Minibinder design against a YCII-related domain-containing protein

The starting design is a 69-residue minibinder that sits against a YCII-related domain-containing protein from Sordariomycetes, using two strands, a long loop and a helix.

Target sequence: MSSDASRPAITTPPPGKYEFLVVVPDKPGAQPKRLEVRPKHFEGLTDLVDKGIFKVGGATLHDVPEGTDAAKWSFHGSTIVMVAESVEECKEILRKDIYSTSGVWDVDNAQIWPIPIESRKALRKIG

Starting binder sequence: MKLTLYILKKGGRFAFELVPAPPVENVPPYPDDTFVRDPEALERMARVLREKGHSVVYIDYDALEAAAQ

Modelled complex:
């Protein structure tokens, strides 16, 4: 039986929730700390990804990487598509991440944009 | 700042790279540290970035490998 292994489709956010594109820069000089805590960052992502709160994510790099050794990459920060009720909730979620608590992410300077996902106009009734 | 989003496809899976630089001719290695839980969300991200004046590049590694055979 695989009923507990099934994931629901996550294309449309739940009522009251929206998709946001987040580009959060690293603080100046944060790359050594980023690399130190990166394994714990990945461990902390599992639940958010499984629940569909984080739909897309990865590093933002200053240059196209030439290899797979992350210690040699030039990190700008992180890019995430996440589900939240507001920009404020996006920042709250970001601030709980080890990248924030360890001093890697500069959440105050994150750029956060709503992503339109309209497939039917009735789903976008706005008060 | 001008960004380039690379949408990367390999083996039925999607990944991406986002770089604050113009597109380059070099093909990046397929990354192992991104996640795409919802490929349609990746396409919506690409649309938003393109609408903001940024570049989007698609790379299909299976097609490149097949052409090299």
């Amino acid at each position: 039986m695989s009923s507990d292994a099934s994931r629901p489709a996550i294309t449309t956010p739940p009522p009251g929730k929206y998709e946001f594109l987040v580009v959060v820069p690293d603080k100046p000089g944060a790359q050594p700390k980023r690399l130190e805590v990166r394994p714990k960052h990945f461990e902390g992502l599992t639940d958010l990804v499984d629940k569909g709160i984080f739909k897309v994510g990865g590093a933002t790099l200053h240059d196209v990487p030439e290899g797979t050794d992350a210690a040699k990459w030039s990190f700008h920060g992180s890019t995430i598509v996440m589900v939240a009720e507001s920009v404020e909730e996006c920042k709250e979620i970001l601030r709980k991440d080890i990248y924030s608590t360890s001093g890697v992410w500069d959440v105050d300077n994150a750029q956060i944009w709503p992503i339109p996902i309209e497939s039917r106009k009735a789903l976008r009734k706005i008060g | 700042m001008k960004l380039t989003l690379y949408i990367l496809k390999k083996g039925g899976r999607f990944a991406f790279e986002l770089v604050p630089a113009p597109p380059v001719e070099n093909v990046p290695p397929y990354p192992d540290d991104t996640f795409v839980r919802d490929p349609e969300a990746l396409e919506r991200m690409a649309r938003v970035l393109r609408e903001k004046g940024h570049s989007v590049v698609y790379i299909d590694y299976d097609a490149l490998e097949a052409a090299a055979q």

The binder's second strand pairs with the target through a backbone hydrogen bond from L18 to target L61. Its long loop passes over target V64 to T68, then makes further backbone bonds from F35 to target G57 and from R37 and D38 to target K55. The helix covers a hydrophobic patch that includes target L21, V81 and I115. All structures and shifts in binding described here come from computation, not from measurement.

1. The change is P20->A, at a loop proline that rests on target H62 just past the binder's second strand. Predicted affinity increases, and this design becomes the current lead. A20 forms a backbone hydrogen bond with target L61, and both A20 and binder M1 touch target H76. Alanine has the backbone NH that proline lacks, which probably lets the strand pairing extend.

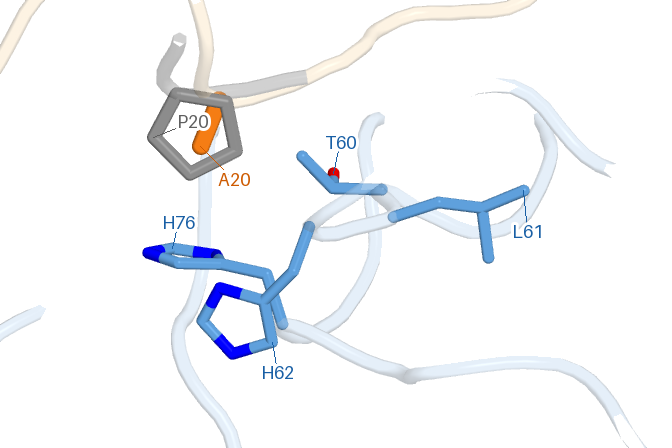
P20->A near target T60, L61, H62 and H76, with the old side chain gray, the new one orange and target residues blue. Only one of the repeated predictions is pictured each time, with dashes for its possible hydrogen bonds; only those that persist from model to model count as bonds in the text.

2. In P28->W/D38->E/M45->Y, the proline lies against target V64 and P65, the aspartate bonds to target K55 by backbone and salt bridge, and the methionine covers target L21, T79 and V81. The result is a predicted loss, so the changes are dropped. W28 and Y45 keep the same partners, with Y45 adding a hydrogen bond to target T79. E38 gains hydrogen bonds to target T11 but loses the backbone bond. The bulkier rings may fit poorly, though no change is isolated.

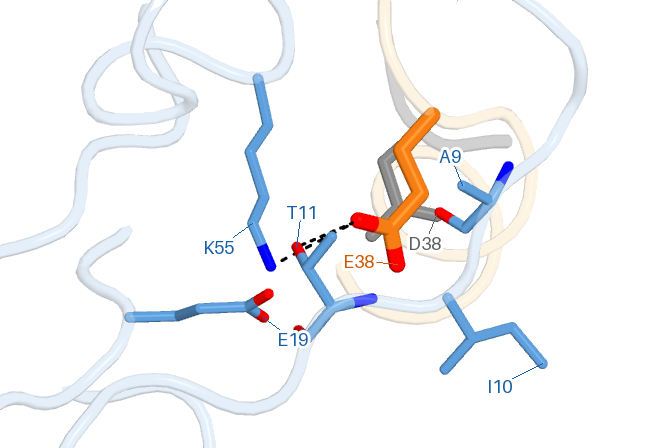
D38->E beside target I10, T11, E19 and K55.

3. E43->R/L49->P alters the helix, where E43 has no stable partner and L49 touches target L21. Predicted affinity is lower, and the current lead stands. R43 also finds no partner, P49 only grazes target L21, and binder M45 loses target T79. Proline probably distorts the helix while removing a useful hydrophobic side chain.

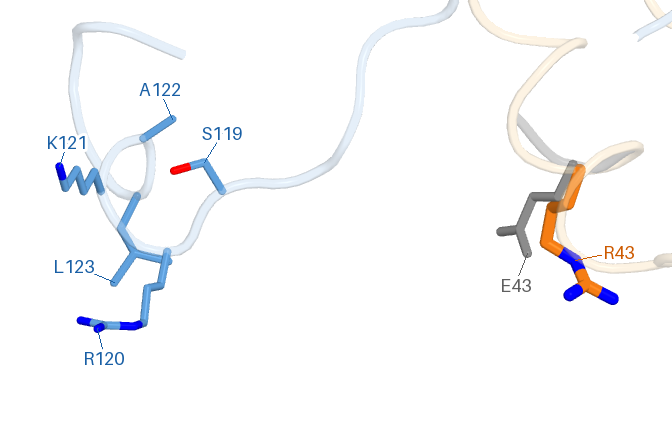
E43->R with target residues S119 to L123.

4. I7->V/T34->N pairs a strand position that has no lasting target contact with a loop threonine lying on target G58. The predicted effect is positive, and both changes enter the current lead. V7 stays out of the interface, N34 brushes target G57 and G58, and binder R37 is no longer close to target R7. Less repulsion between these arginines may help, but the contacts do not clearly explain the gain.

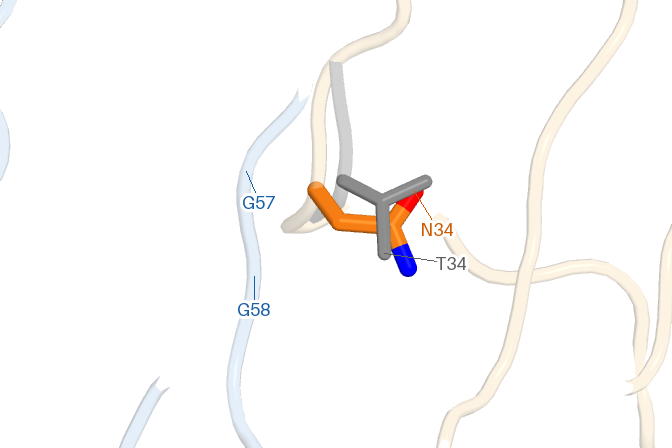
T34->N beside target G57 and G58.

5. F16->L/V19->Q/K52->L replaces a ring on target V56, G57 and T79, a valine on target D63 and V64, and a lysine on target W113. Predicted affinity decreases, and none is kept. Q19 and L52 retain their partners, but L16 reaches only target V56, and binder Y6, V24 and P28 all lose target V64. Thinner packing at either site could be responsible.

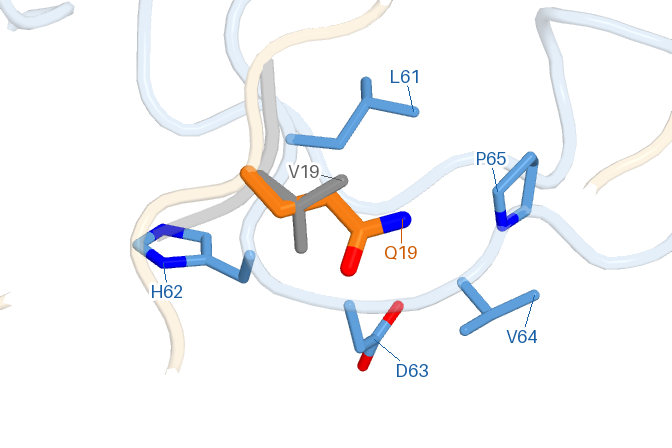
V19->Q alongside target residues L61 to P65.

6. The changes are Y6->L/L18->Q/K52->M. Y6 touches target V64, L18 lies on target T60 and T79 while pairing with target L61, and K52 meets target W113. A large predicted loss leaves the current lead in place. The binder shifts, so that its T4 now pairs with target L61 and its F16 loses its former contacts. Q18 moves to target V49, L6 meets target P65 and W73, and M52 adds target L21. A polar amide at the hydrophobic position 18 plausibly upsets the original pose, although the other changes may contribute.

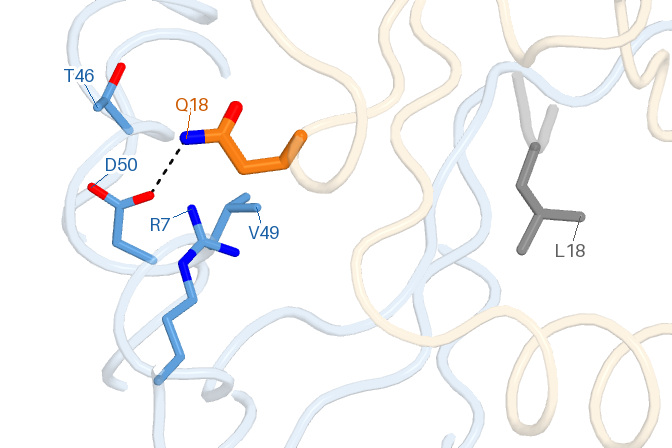
L18->Q near target R7, T46, V49 and D50, with the old binder overlaid on the new pose.

7. V19->S/P29->L changes two residues facing one target loop, V19 at target D63 and V64, and P29 along target P65 to T68. The predicted effect is negative, and the pair is set aside. S19 touches target L61 instead, L29 has no stable contact, and binder P28 loses target V64 and P65. A new backbone bond from binder A21 to target H62 apparently cannot make up for the lost packing.

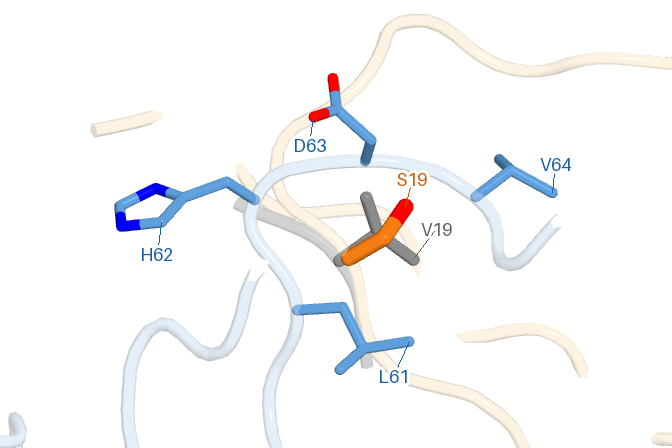
V19->S beside target L61, H62, D63 and V64.

8. M1->I/F16->L involves the terminal methionine on target H76 and the ring on target V56, G57 and T79. Predicted affinity is lower than that of the current lead, which is retained. I1 leaves the target, and L16 again holds only target V56. Both trials containing L16 give predicted losses, suggesting that leucine is too small to span this surface, though neither tests it alone.

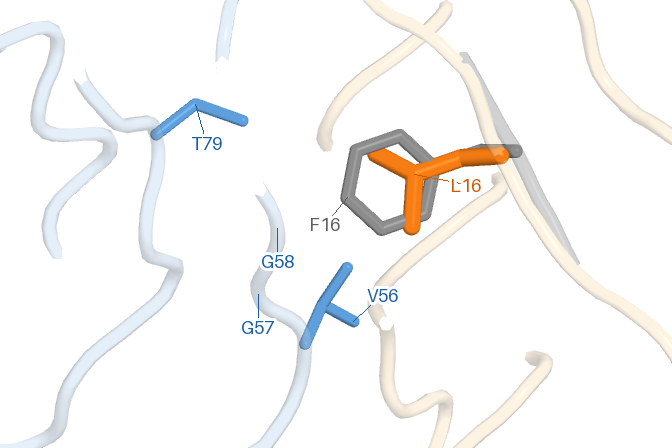
F16->L against target V56, G57, G58 and T79.

9. In Y6->S/F35->Y/K52->Y, Y6 starts on target V64, F35 among target V49 and F54 to G57, and K52 on target W113. Predicted affinity decreases sharply, and the set is discarded. S6 loses contact, whereas Y35 keeps its backbone bond and most neighbours, and Y52 stays on the tryptophan. Binder P29 also loses target E66, and binder D33 loses target W73. Removing the ring at position 6 may loosen the long loop, but the three effects cannot be separated.

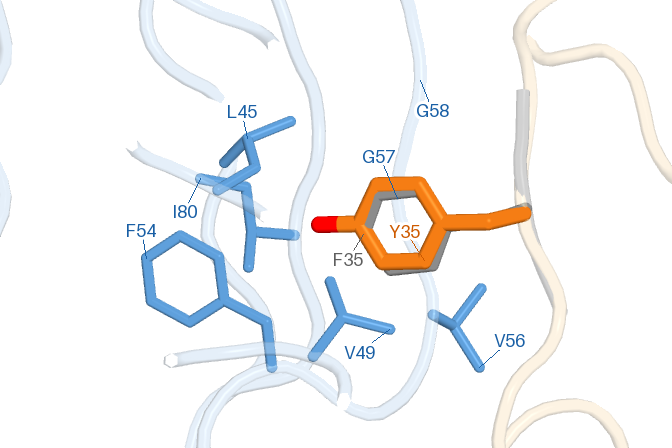
F35->Y among target L45, V49, F54, V56 and G57.

10. P29->E/R37->F/R44->W replaces the proline along target P65 to T68 and two arginines. R37 hydrogen-bonds to the backbone of target V49, and R44 forms a salt bridge with target E19. The predicted effect is strongly negative, so the current lead is unchanged. Both polar links disappear, E29 only skims target G67 and T68, and binder V24 and P28 come off target V64. W44 reaches target S119, R120 and L123, but this added surface seems a poor exchange for the polar links and loop packing.

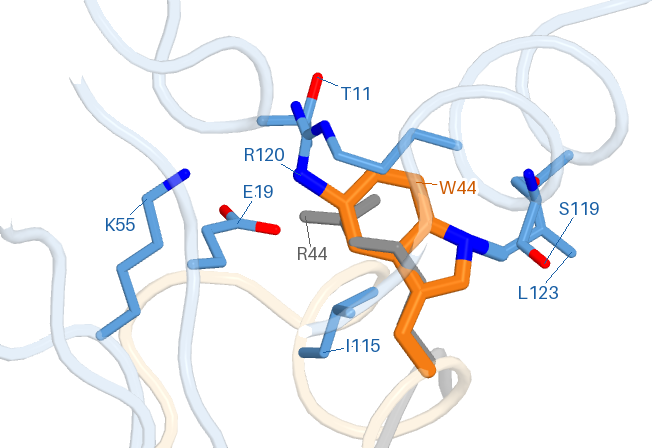
R44->W with target E19, K55, I115, S119, R120 and L123.

11. D38->N removes a charge from a residue that has a salt bridge and a backbone bond to target K55, and that lies near the acidic target E19. Predicted affinity is essentially unchanged, and the current lead keeps D38. N38 makes only glancing contact with the lysine. Lost attraction and relieved repulsion may roughly cancel.

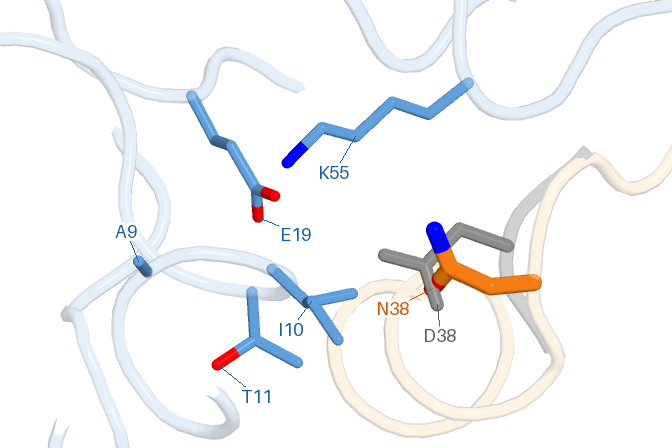
D38->N near target T11, E19 and K55.

12. A21->T enlarges a loop residue in faint contact with target H62. This gives a predicted loss, and alanine stays. T21 lightly touches target H62, D63 and V64, which does not explain the result. One possibility is that a beta-branched side chain suits the local backbone less well.

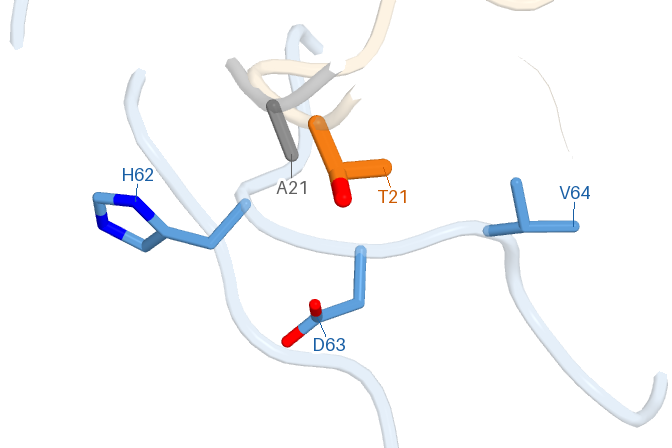
A21->T beside target H62, D63 and V64.

13. E17->Q neutralizes a second-strand residue resting on target P65. The predicted effect is neutral, and the change is not adopted. Q17 adds a hydrogen bond to the backbone of target A59 and a contact with target L61, while binder P28 loses target P65. These may offset each other, and the negative charge appears dispensable.

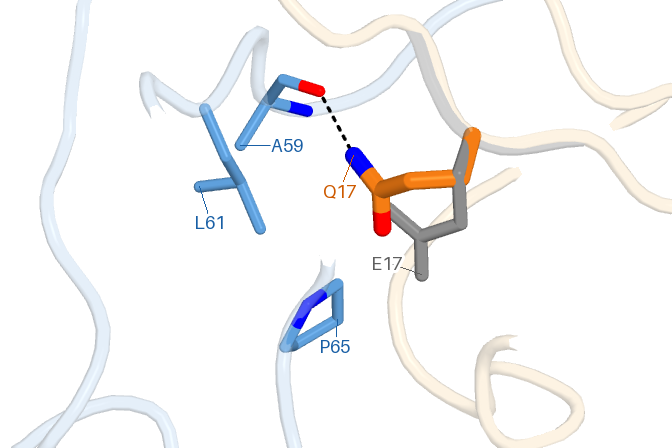
E17->Q with target A59, L61 and P65.

14. G11->S/N26->K/D38->E changes three loop positions. G11 has no stable target contact, N26 grazes target V64, and D38 bonds to target K55 near target E19. Predicted affinity is higher, and all three pass into the current lead. S11 remains out of contact, while K26 lies on target V64 and forms a salt bridge with target E66. E38 gives up its backbone bond but keeps its salt bridge, touches target T11 and avoids target E19. Binder R37 also gains a hydrogen bond to the backbone of target D50. Better charge pairing is a likely reason, but E38 also features in the predicted loss of trial 2 and cannot be credited alone.

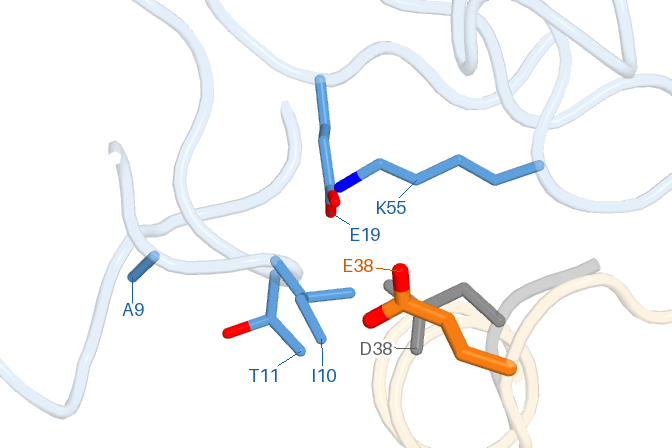
D38->E among target A9, I10, T11, E19 and K55.

15. F35->Y adds a hydroxyl to the ring that sits among target V49 and F54 to G57. Predicted affinity stays about level, and the current lead keeps phenylalanine. Y35 preserves those contacts and the backbone bond, and also reaches target L45. The site seems to accept either ring, which points to the changes at binder positions 6 and 52 as likelier causes in trial 9.

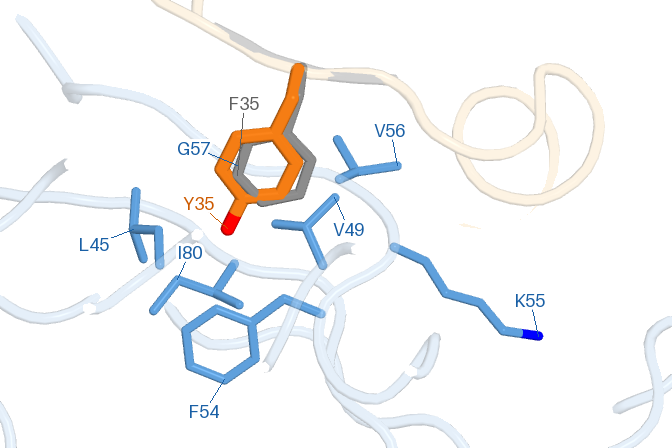
F35->Y with target L45, V49, F54 to G57 and I80.

16. In L3->P/A41->E/K52->R, the first-strand leucine brushes target V23, while in the helix A41 touches target K55 and K52 touches target W113. Predicted affinity is much lower, and the changes are dropped. P3 has no lasting contact, binder M1 loses target H76, and R52 stays on the tryptophan. E41 forms a salt bridge with target K55 but comes close to target E19. A strand weakened by proline or a crowding of negative charges could each account for this.

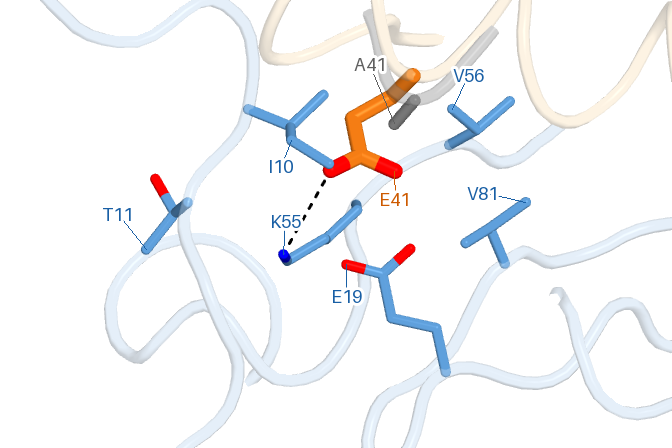
A41->E near target I10, E19, K55 and V56.

The best design overall comes from trial 14 and carries I7->V/G11->S/P20->A/N26->K/T34->N/D38->E. It shows a large predicted gain over the start, and its interface is modelled with confidence.

Final binder sequence: MKLTLYVLKKSGRFAFELVAAPPVEKVPPYPDDNFVREPEALERMARVLREKGHSVVYIDYDALEAAAQ

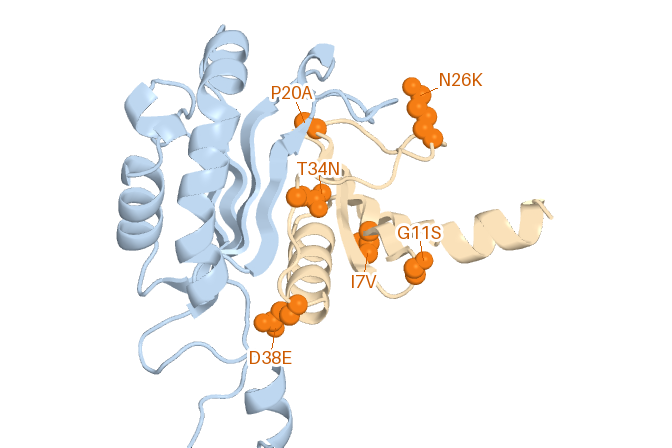
The final complex, with the target pale blue, the binder pale orange and side chains that differ from the start as orange spheres.

Against this target, the predictions favor a binder that pairs its backbone with target L61 through positions 18 and 20, with alanine preferred to proline at 20. They also favor hydrophobic cover: F16 and L18 around target T79, phenylalanine or tyrosine at 35, and M45 and L49 over target L21. Binder Y6, V19, P28 and P29 hold the target loop around V64, though the evidence for them, as for most positions, comes from combined changes.

Around this core, the favored design sets K26 against target E66, E38 against target K55, R44 against target E19 and R37 against the target backbone. The charge at binder position 17 appears optional, as does that of the original D38. Every replacement of binder K52 accompanies a predicted loss, but none is isolated. The predictions argue against proline within the first strand or the helix, a polar residue at 18, smaller side chains at 6 and 16, threonine at 21, and new contacts that come at the cost of broad packing on the target loop.